Swaps in a nanobody designed against a response regulator receiver domain

The target is a response regulator receiver domain-containing protein.

Target sequence: MRCLLIDDSPRYLRAARALLEREGVAVVGMAQTGEEALARVAELRPDVTLVDINLSGESGFDLARRLTSGQHHDGRPQVILISSHSADDFEDLIESSPAAGFLDKSNLSAAAIASLVGAD

Starting nanobody, numbered sequentially along the chain rather than by an antibody scheme: EVQLVESGGGLVQPGGSLRLSCAASGFTSFNKAFAWFRQAPGKEREGVSGIRVNNGNTYYADSVKGRFTISSDNAKNTVYLQMNSLRPEDTAVYYCARQRQNLYGVLDPSNYDYWGKGTLVTVSS

Backbone model:
């Protein structure tokens, strides 16, 4: 499973990659902005993209909508929203999002990703 | 107005079968996780079976594996629980529930935001 990580924290990106690679997920790229994320998805064609809802200069909810509406690939990339806050803080936005699921960053794991994308 | 309406409960003899239905209405999308939970008198609510409608994956508690089958009819916005080989210990109020968004842990009741009022299943000779 090939994963792209989108977060504006370089420290979090490094930690999340280390965790996921230890658990057998290939982290094929990382991005810190929505523009970089769109370019990386087009270039790398990941199986799943993890998008932090709180991105500098852009809402991760808006980015998820843009990523799931793209038509440049032969398949639709799956997006999982991630956050350091509970889903309760953003209930309506999380519910209306076209993402495949939502994860609290503290629960990030290969098993959680596989479950949400239907690879379990 | 969002709503989950269960039906199909009733009285049945041990070894019998029932089919529960959960009709979902008012939701923007049907493509989220649904599950059946049950609560017997004096017991905690427990997960029975779940389905991620967006990908069709199904989940079962060990106590019901091989006897119960969960399914969905996306055209009718309805989730079903086929219950076969029923036992007296299956007696409970059965609740349909839906996650607001797909979360990890399909049989965890704390991950569910929308609940039906329940339908009673009694298995007795």
């Amino acid at each position: 499973m090939r994963c792209l990580l989108i977060d504006d924290s370089p420290r979090y990106l490094r930690a999340a990659r280390a965790l996921l690679e230890r658990e057998g997920v290939a982290v094929v790229g990382m991005a810190q902005t929505g523009e970089e994320a769109l370019a990386r998805v087009a270039e790398l064609r990941p199986d799943v993209t993890l998008v932090d809802i709180n991105l500098s200069g852009e809402s991760g909810f808006d980015l998820a909508r843009r990523l799931t509406s793209g038509q440049h690939h032969d398949g639709r990339p799956q997006v999982i929203l991630i956050s350091s806050h509970s889903a309760d803080d953003f209930e309506d936005l999380i519910e209306s999002s076209p993402a495949a699921g939502f994860l609290d960053k503290s629960n990030l794991s290969a098993a959680a990703i596989a479950s949400l994308v239907g690879a379990d | 107005e969002v709503q989950l309406v269960e039906s199909g409960g009733g009285l049945v003899q041990p070894g019998g079968s029932l089919r529960l239905s959960c009709a979902a209405s008012g939701f923007t999308s049907f493509n989220k996780a649904f599950a059946w939970f049950r609560q017997a008198p004096g017991k905690e609510r427990e997960g029975v079976s779940g389905i991620r409608v967006n990908n069709g994956n199904t989940y079962y508690a060990d106590s019901v594996k091989g006897r119960f089958t969960i399914s969905s009819d996306n055209a009718k916005n309805t989730v079903y629980l086929q219950m076969n080989s029923l036992r007296p210990e299956d007696t409970a109020v059965y609740y349909c529930a839906r996650q607001r968004q797909n979360l990890y842990g399909v049989l965890d009741p704390s991950n569910y935001d929308y609940w039906g009022k329940g339908t009673l299943v009694t298995v007795s000779s």

All structures here are predictions, and every binding outcome is computed from them rather than measured.

Q: Should the swap of the binder's tyrosine 104 to asparagine, in CDR3, be considered a gain-of-binding variant?

A: No, it is predicted to lose binding. Tyr104 lies against Ala112 and Ser115 on a target helix. Asparagine still touches Ala112, picks up the target's Leu116 and forms a hydrogen bond to Ser115. That looks like a fair trade, so the loss suggests that a broad aromatic ring covers this patch of small side chains better than a short amide does. The starting design remains the template, the best design so far and the one on which the next swap is made.

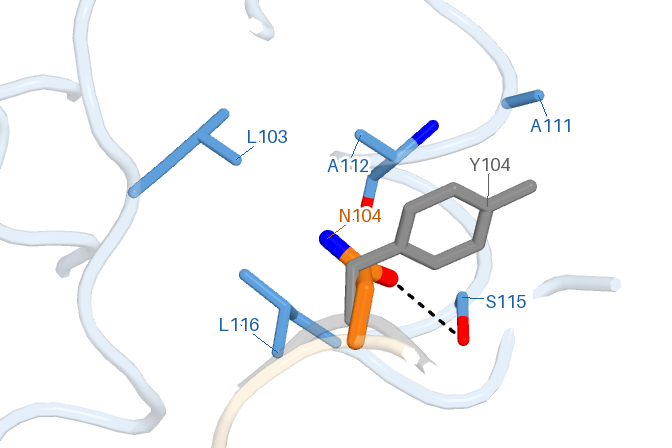
Binder tyrosine 104 to asparagine, with the old side chain in gray, the new one in orange and target residues, including Ala112, Ser115 and Leu116, in blue. Dashes in these pictures mark polar contacts in a single prediction; the text follows the consensus of the predictions, so the two can differ.

Q: Is arginine 100 to glutamine, in the binder's CDR3, deleterious to binding of the target?

A: Yes, it is predicted to be severely deleterious. Arg100 rests against Glu91 and Glu95, about a turn apart on a target helix, and forms salt bridges with them. With glutamine, the nanobody can no longer be placed on the target with confidence. Glutamine is polar but shorter and uncharged, so the likely problem is that these acidic residues lose their positive partner. The template is unchanged.

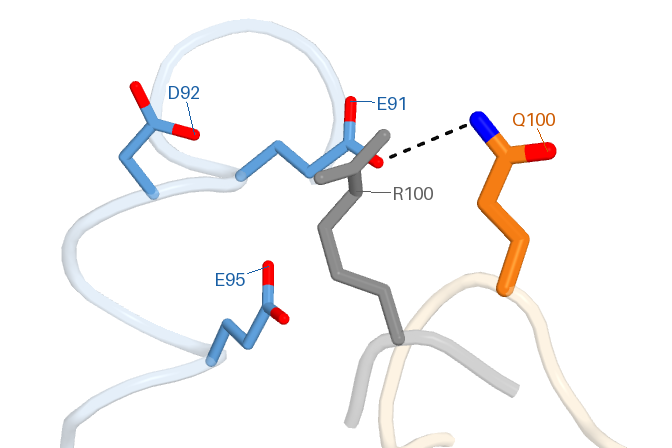
Binder arginine 100 to glutamine, shown with the target's Glu91, Asp92 and Glu95.

Q: Any binding benefit from changing the binder's arginine 100 to tyrosine?

A: None. It is a major predicted liability, and again no reliable model of the complex emerges. Tyrosine offers bulk and a hydroxyl, but it cannot reproduce the salt bridges to the target's Glu91 and Glu95. Together with the glutamine result, this suggests that size and hydrogen bonding cannot stand in for charge here. Arg100 stays.

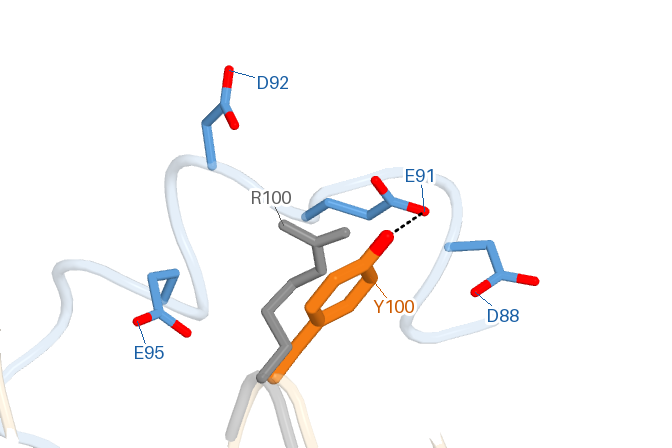
Binder arginine 100 to tyrosine, shown with the target's Asp88, Glu91, Asp92 and Glu95.

Q: Would leucine 103 to glycine, in the binder's CDR3, be considered an affinity-maturing change?

A: No, it sharply erodes predicted affinity. The binder's Leu103 leans on Phe102, an aromatic residue in a target strand, and with glycine the binding arrangement becomes uncertain. Glycine removes the side chain and frees the backbone, which may unsettle the loop just where the binder's Asn102 pairs with that strand. The swap is dropped.

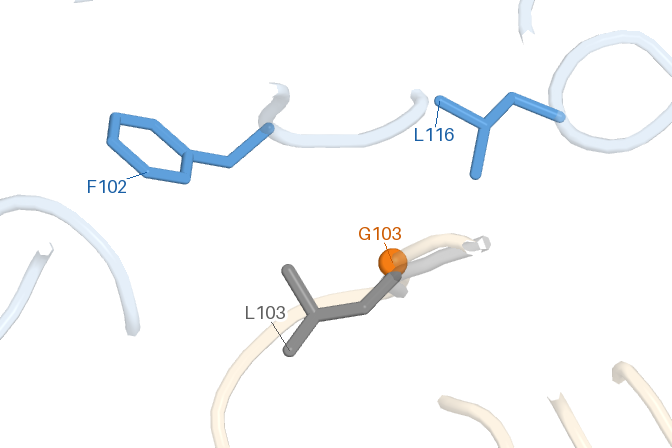
Binder leucine 103 to glycine, shown with the target's Phe102 and Leu116.

Q: Relative to the template, is the variant taking binder leucine 103 to arginine a tighter or a looser binder?

A: Tighter, in the prediction. Leucine sits against the target's Phe102, whereas arginine only grazes Phe102 and Leu116, so the direct contacts do not explain the gain. A long, positively charged side chain may suit the edge of an interface with a generally acidic target, though no salt bridge appears. This variant becomes the template. In it, the binder's Tyr104 also reaches the target's Ala111, and the binder's Tyr59 rests against the target's Asp120.

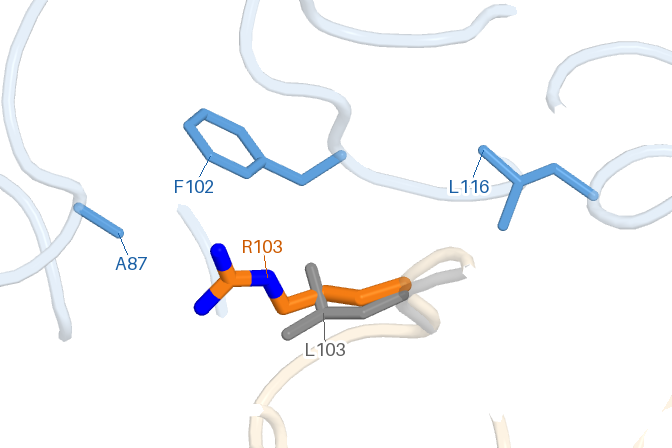
Binder leucine 103 to arginine, shown with the target's Ala87, Phe102 and Leu116.

Q: Consider tyrosine 59 to glycine, in the binder's CDR2. Does it raise, lower or preserve binding?

A: It lowers predicted binding steeply. Tyr59 both hydrogen bonds to and lies against Asp120, at the target's C-terminal end, while glycine makes no lasting contact. The effects spread: the binder's Asn57 gives up its own hydrogen bond to Asp120 for one to the backbone of the target's Ser115, and Tyr104 slips off Ala111. The tyrosine seems to help hold CDR2 against the end of the target chain, and the template keeps it.

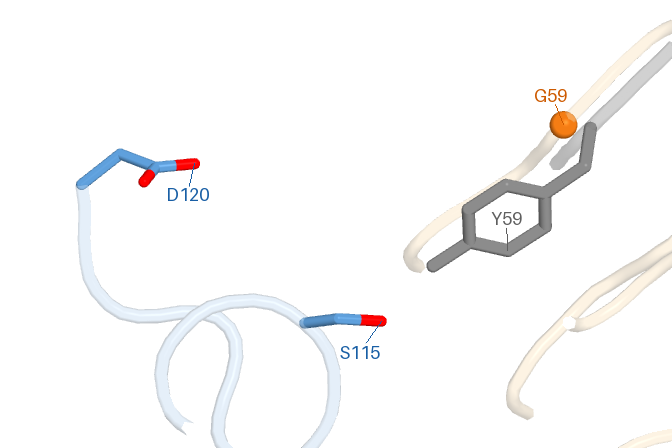
Binder tyrosine 59 to glycine, shown with the target's Ser115 and Asp120.

Q: Should the binder's tyrosine 104 to arginine be considered a gain-of-binding variant?

A: No, it loses a great deal of predicted binding. In the template, the ring covers the target's Ala111, Ala112 and Ser115. With arginine, the model finds no dependable fit between the proteins. This mostly nonpolar patch offers no acidic partner for a positive charge, and a flexible chain probably covers it less well than a flat ring. Tyr104 is retained.

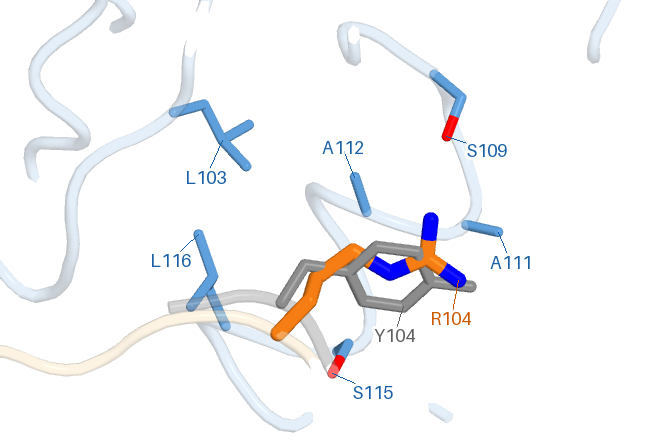
Binder tyrosine 104 to arginine, shown with target residues including Ala111, Ala112, Ser115 and Leu116.

Q: Is the binder's arginine 103 to glutamine deleterious to binding of the target?

A: Yes, heavily so in the prediction. Glutamine brushes the target's Phe102 and Leu116 just as arginine does, and the only contact lost is between the binder's Tyr104 and the target's Ala111. That is little to account for so large a drop. Arginine's charge or length may matter in ways the contacts do not show, perhaps by positioning the loop. The template keeps Arg103.

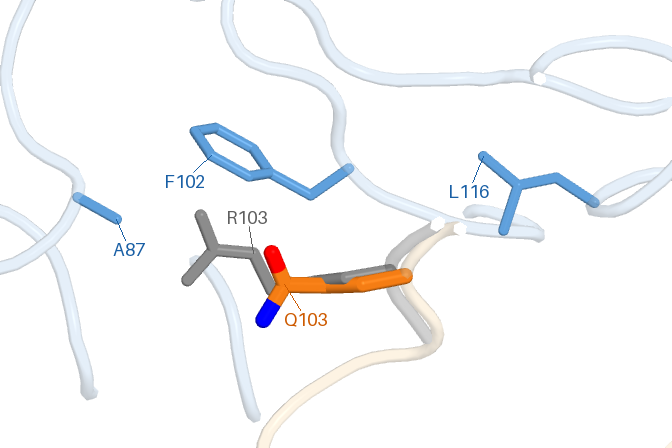
Binder arginine 103 to glutamine, shown with the target's Ala87, Phe102 and Leu116.

Q: Any binding benefit from taking the binder's tyrosine 104 to glutamate?

A: None. It is predicted to be a serious liability. The ring that covers the target's Ala111, Ala112 and Ser115 is gone, and the complex cannot be modelled with confidence. Charges of either sign have now fared very badly here, and neutral asparagine also fell short. The simplest inference is that this helix face favors a broad, uncharged surface. The swap is discarded.

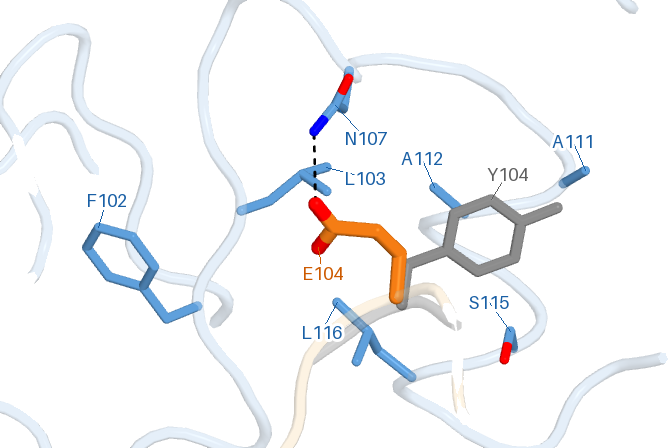
Binder tyrosine 104 to glutamate, shown with target residues including Ala111, Ala112, Ser115 and Leu116.

Q: Would asparagine 102 to alanine, in the binder's CDR3, be considered an affinity-maturing change?

A: No, predicted affinity erodes badly. Asn102 hydrogen bonds to the backbone of the target's Ala100, and its own backbone pairs with that of the target's Phe102. The alanine variant has no trustworthy docked position. Alanine could in principle keep the backbone pairing, so the result suggests that the amide side chain is needed to hold the loop beside the strand. Asn102 stays.

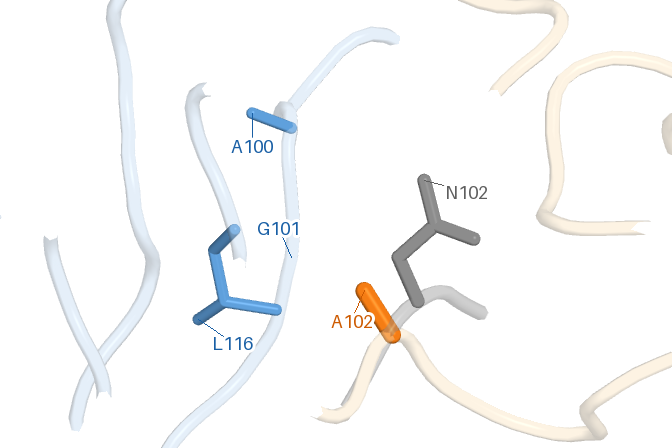
Binder asparagine 102 to alanine, shown with the target's Ala100, Gly101 and Leu116.

Q: Relative to the template, is the variant taking binder tyrosine 59 to lysine a tighter or a looser binder?

A: Much looser, as modelled. Lysine could in principle form a salt bridge with the target's Asp120, yet it settles into no stable contact, and the tyrosine's hydrogen bond and packing are lost. Elsewhere, the binder's Arg52 gains contact with the target's Leu116, while Tyr104 leaves Ala111. Opposite charge alone seems insufficient, perhaps because a rigid ring presents its hydroxyl more reliably than a mobile lysine presents its amine. The template stands.

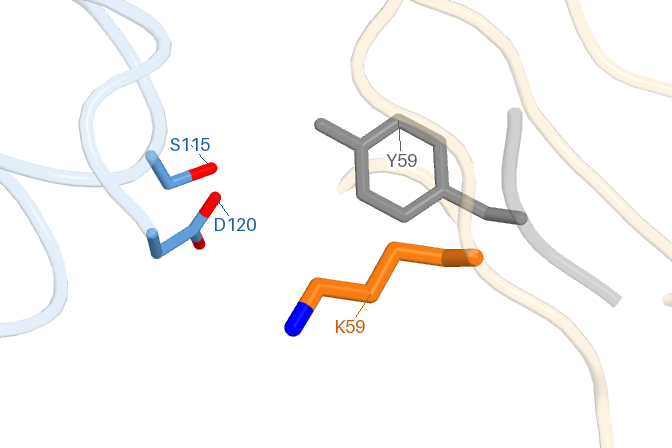
Binder tyrosine 59 to lysine, shown with the target's Ser115 and Asp120.

Q: Consider arginine 52 to leucine, in the binder's CDR2. Does it raise, lower or preserve binding?

A: It is predicted to lower binding greatly. Arg52 hydrogen bonds to the target's Ser115, which leucine cannot do; it nestles against Leu116 instead. The binder's Asn55 gains hydrogen bonds to the backbone of the target's Ser115 and Leu116 and touches Gly118. But Asn57 and Tyr59 lose their hydrogen bonds to Asp120, and Tyr104 loses Ala111. The loop appears to shift without its polar anchor, and the new contacts do not compensate. Arg52 is kept.

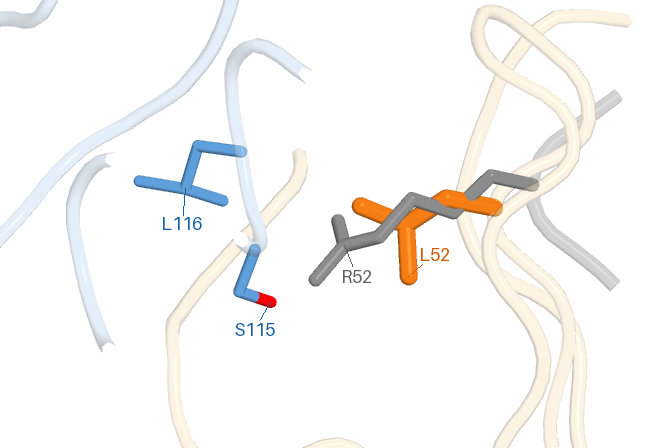
Binder arginine 52 to leucine, shown with the target's Ser115 and Leu116.

Q: Should the binder's tyrosine 59 to asparagine be considered a gain-of-binding variant?

A: No, it is predicted to lose binding, though less than with glycine or lysine. Asparagine can donate a hydrogen bond, but it is probably too short to reach the target's Asp120, and it holds no consistent contact. The other contacts survive, which may explain the milder loss. The template does not change.

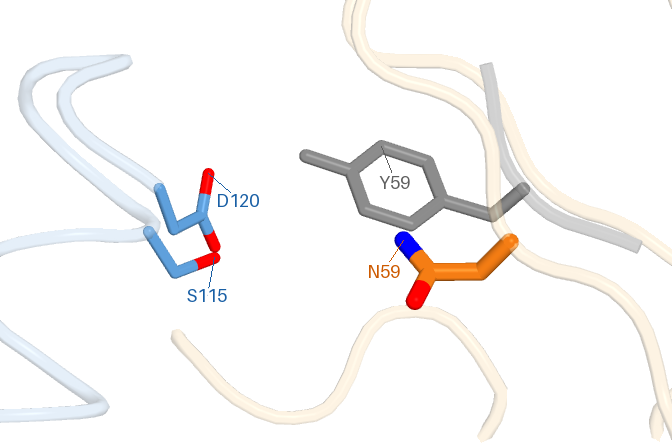
Binder tyrosine 59 to asparagine, shown with the target's Ser115 and Asp120.

Q: Is arginine 98 to lysine, at the base of the binder's CDR3, deleterious to binding of the target?

A: No; it is predicted to be advantageous. Arg98 forms a salt bridge with the target's Glu95, while lysine has no persistent contact with the target. However, the binder's Lys32, in CDR1, gains a hydrogen bond to the backbone of the target's Ala99, and Arg52 gains contact with Leu116. The target's Glu95 still has the binder's Arg100 and Tyr114 as partners, so the lost bridge may be dispensable, and the slimmer lysine may let the loops seat better. This variant, carrying Lys98 and Arg103, becomes the template.

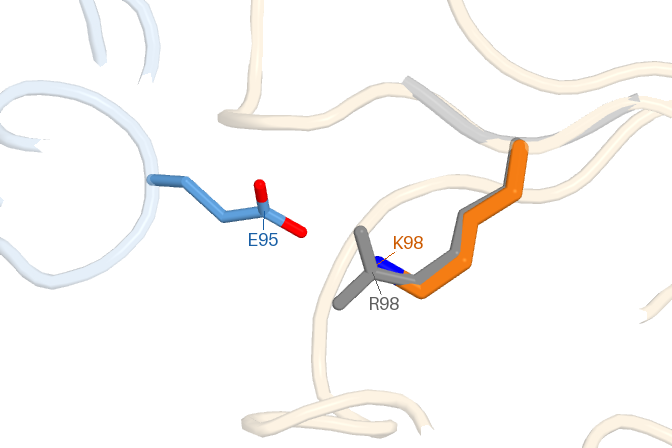
Binder arginine 98 to lysine, shown with the target's Glu95.

Q: Any binding benefit from changing the binder's tyrosine 59 to alanine?

A: None. It is a predicted liability. A methyl group cannot replace the tyrosine's hydrogen bond and packing with the target's Asp120, and alanine stays out of regular contact with the target. As with asparagine, the rest of the interface holds, and the loss is smaller than with glycine or lysine. Every replacement tried here gives up Asp120, which points to the tyrosine's reach and shape as what matters. Tyr59 stays.

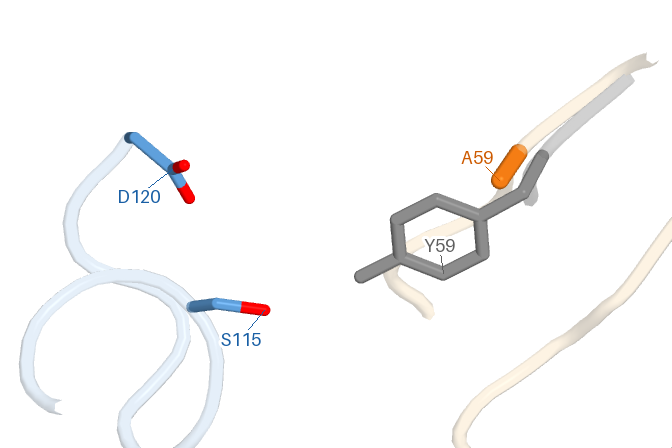
Binder tyrosine 59 to alanine, shown with the target's Ser115 and Asp120.

The best design overall carries two swaps, leucine 103 to arginine and arginine 98 to lysine. It is predicted to bind far better than the starting nanobody, and its interface is modelled with confidence.

Final sequence: EVQLVESGGGLVQPGGSLRLSCAASGFTSFNKAFAWFRQAPGKEREGVSGIRVNNGNTYYADSVKGRFTISSDNAKNTVYLQMNSLRPEDTAVYYCAKQRQNRYGVLDPSNYDYWGKGTLVTVSS

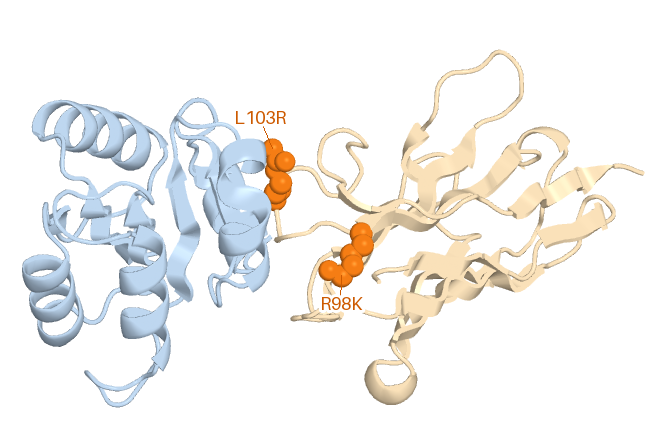
The whole final complex, with the target in pale blue, the binder in pale orange and the side chains that differ from the start as orange spheres.

For this target, the predictions favor a CDR3 that meets each neighboring surface with its own chemistry. Binder position 100 calls for a positive charge, arginine, facing the target's Glu91 and Glu95. Position 102 calls for asparagine to hydrogen bond to the target backbone beside the strand, and position 104 for a broad, uncharged ring over Ala111, Ala112 and Ser115. In CDR2, the predictions favor Arg52 as a hydrogen bond donor to the target's Ser115, and Tyr59, alongside Asn57, to hold Asp120.

The binder's Gln101 and Lys32 hydrogen bond to the target backbone, and its Tyr114 engages Glu95, though no swap tests them or Asn57. Arginine at 103 and lysine at 98 are preferred despite little direct contact, so a change is best judged by the whole interface.

The predictions argue against removing the charge at 100, putting a charge or a short amide at 104, trimming 102 to alanine, placing glycine or glutamine at 103, using leucine at 52, and replacing Tyr59 with a small or flexible side chain.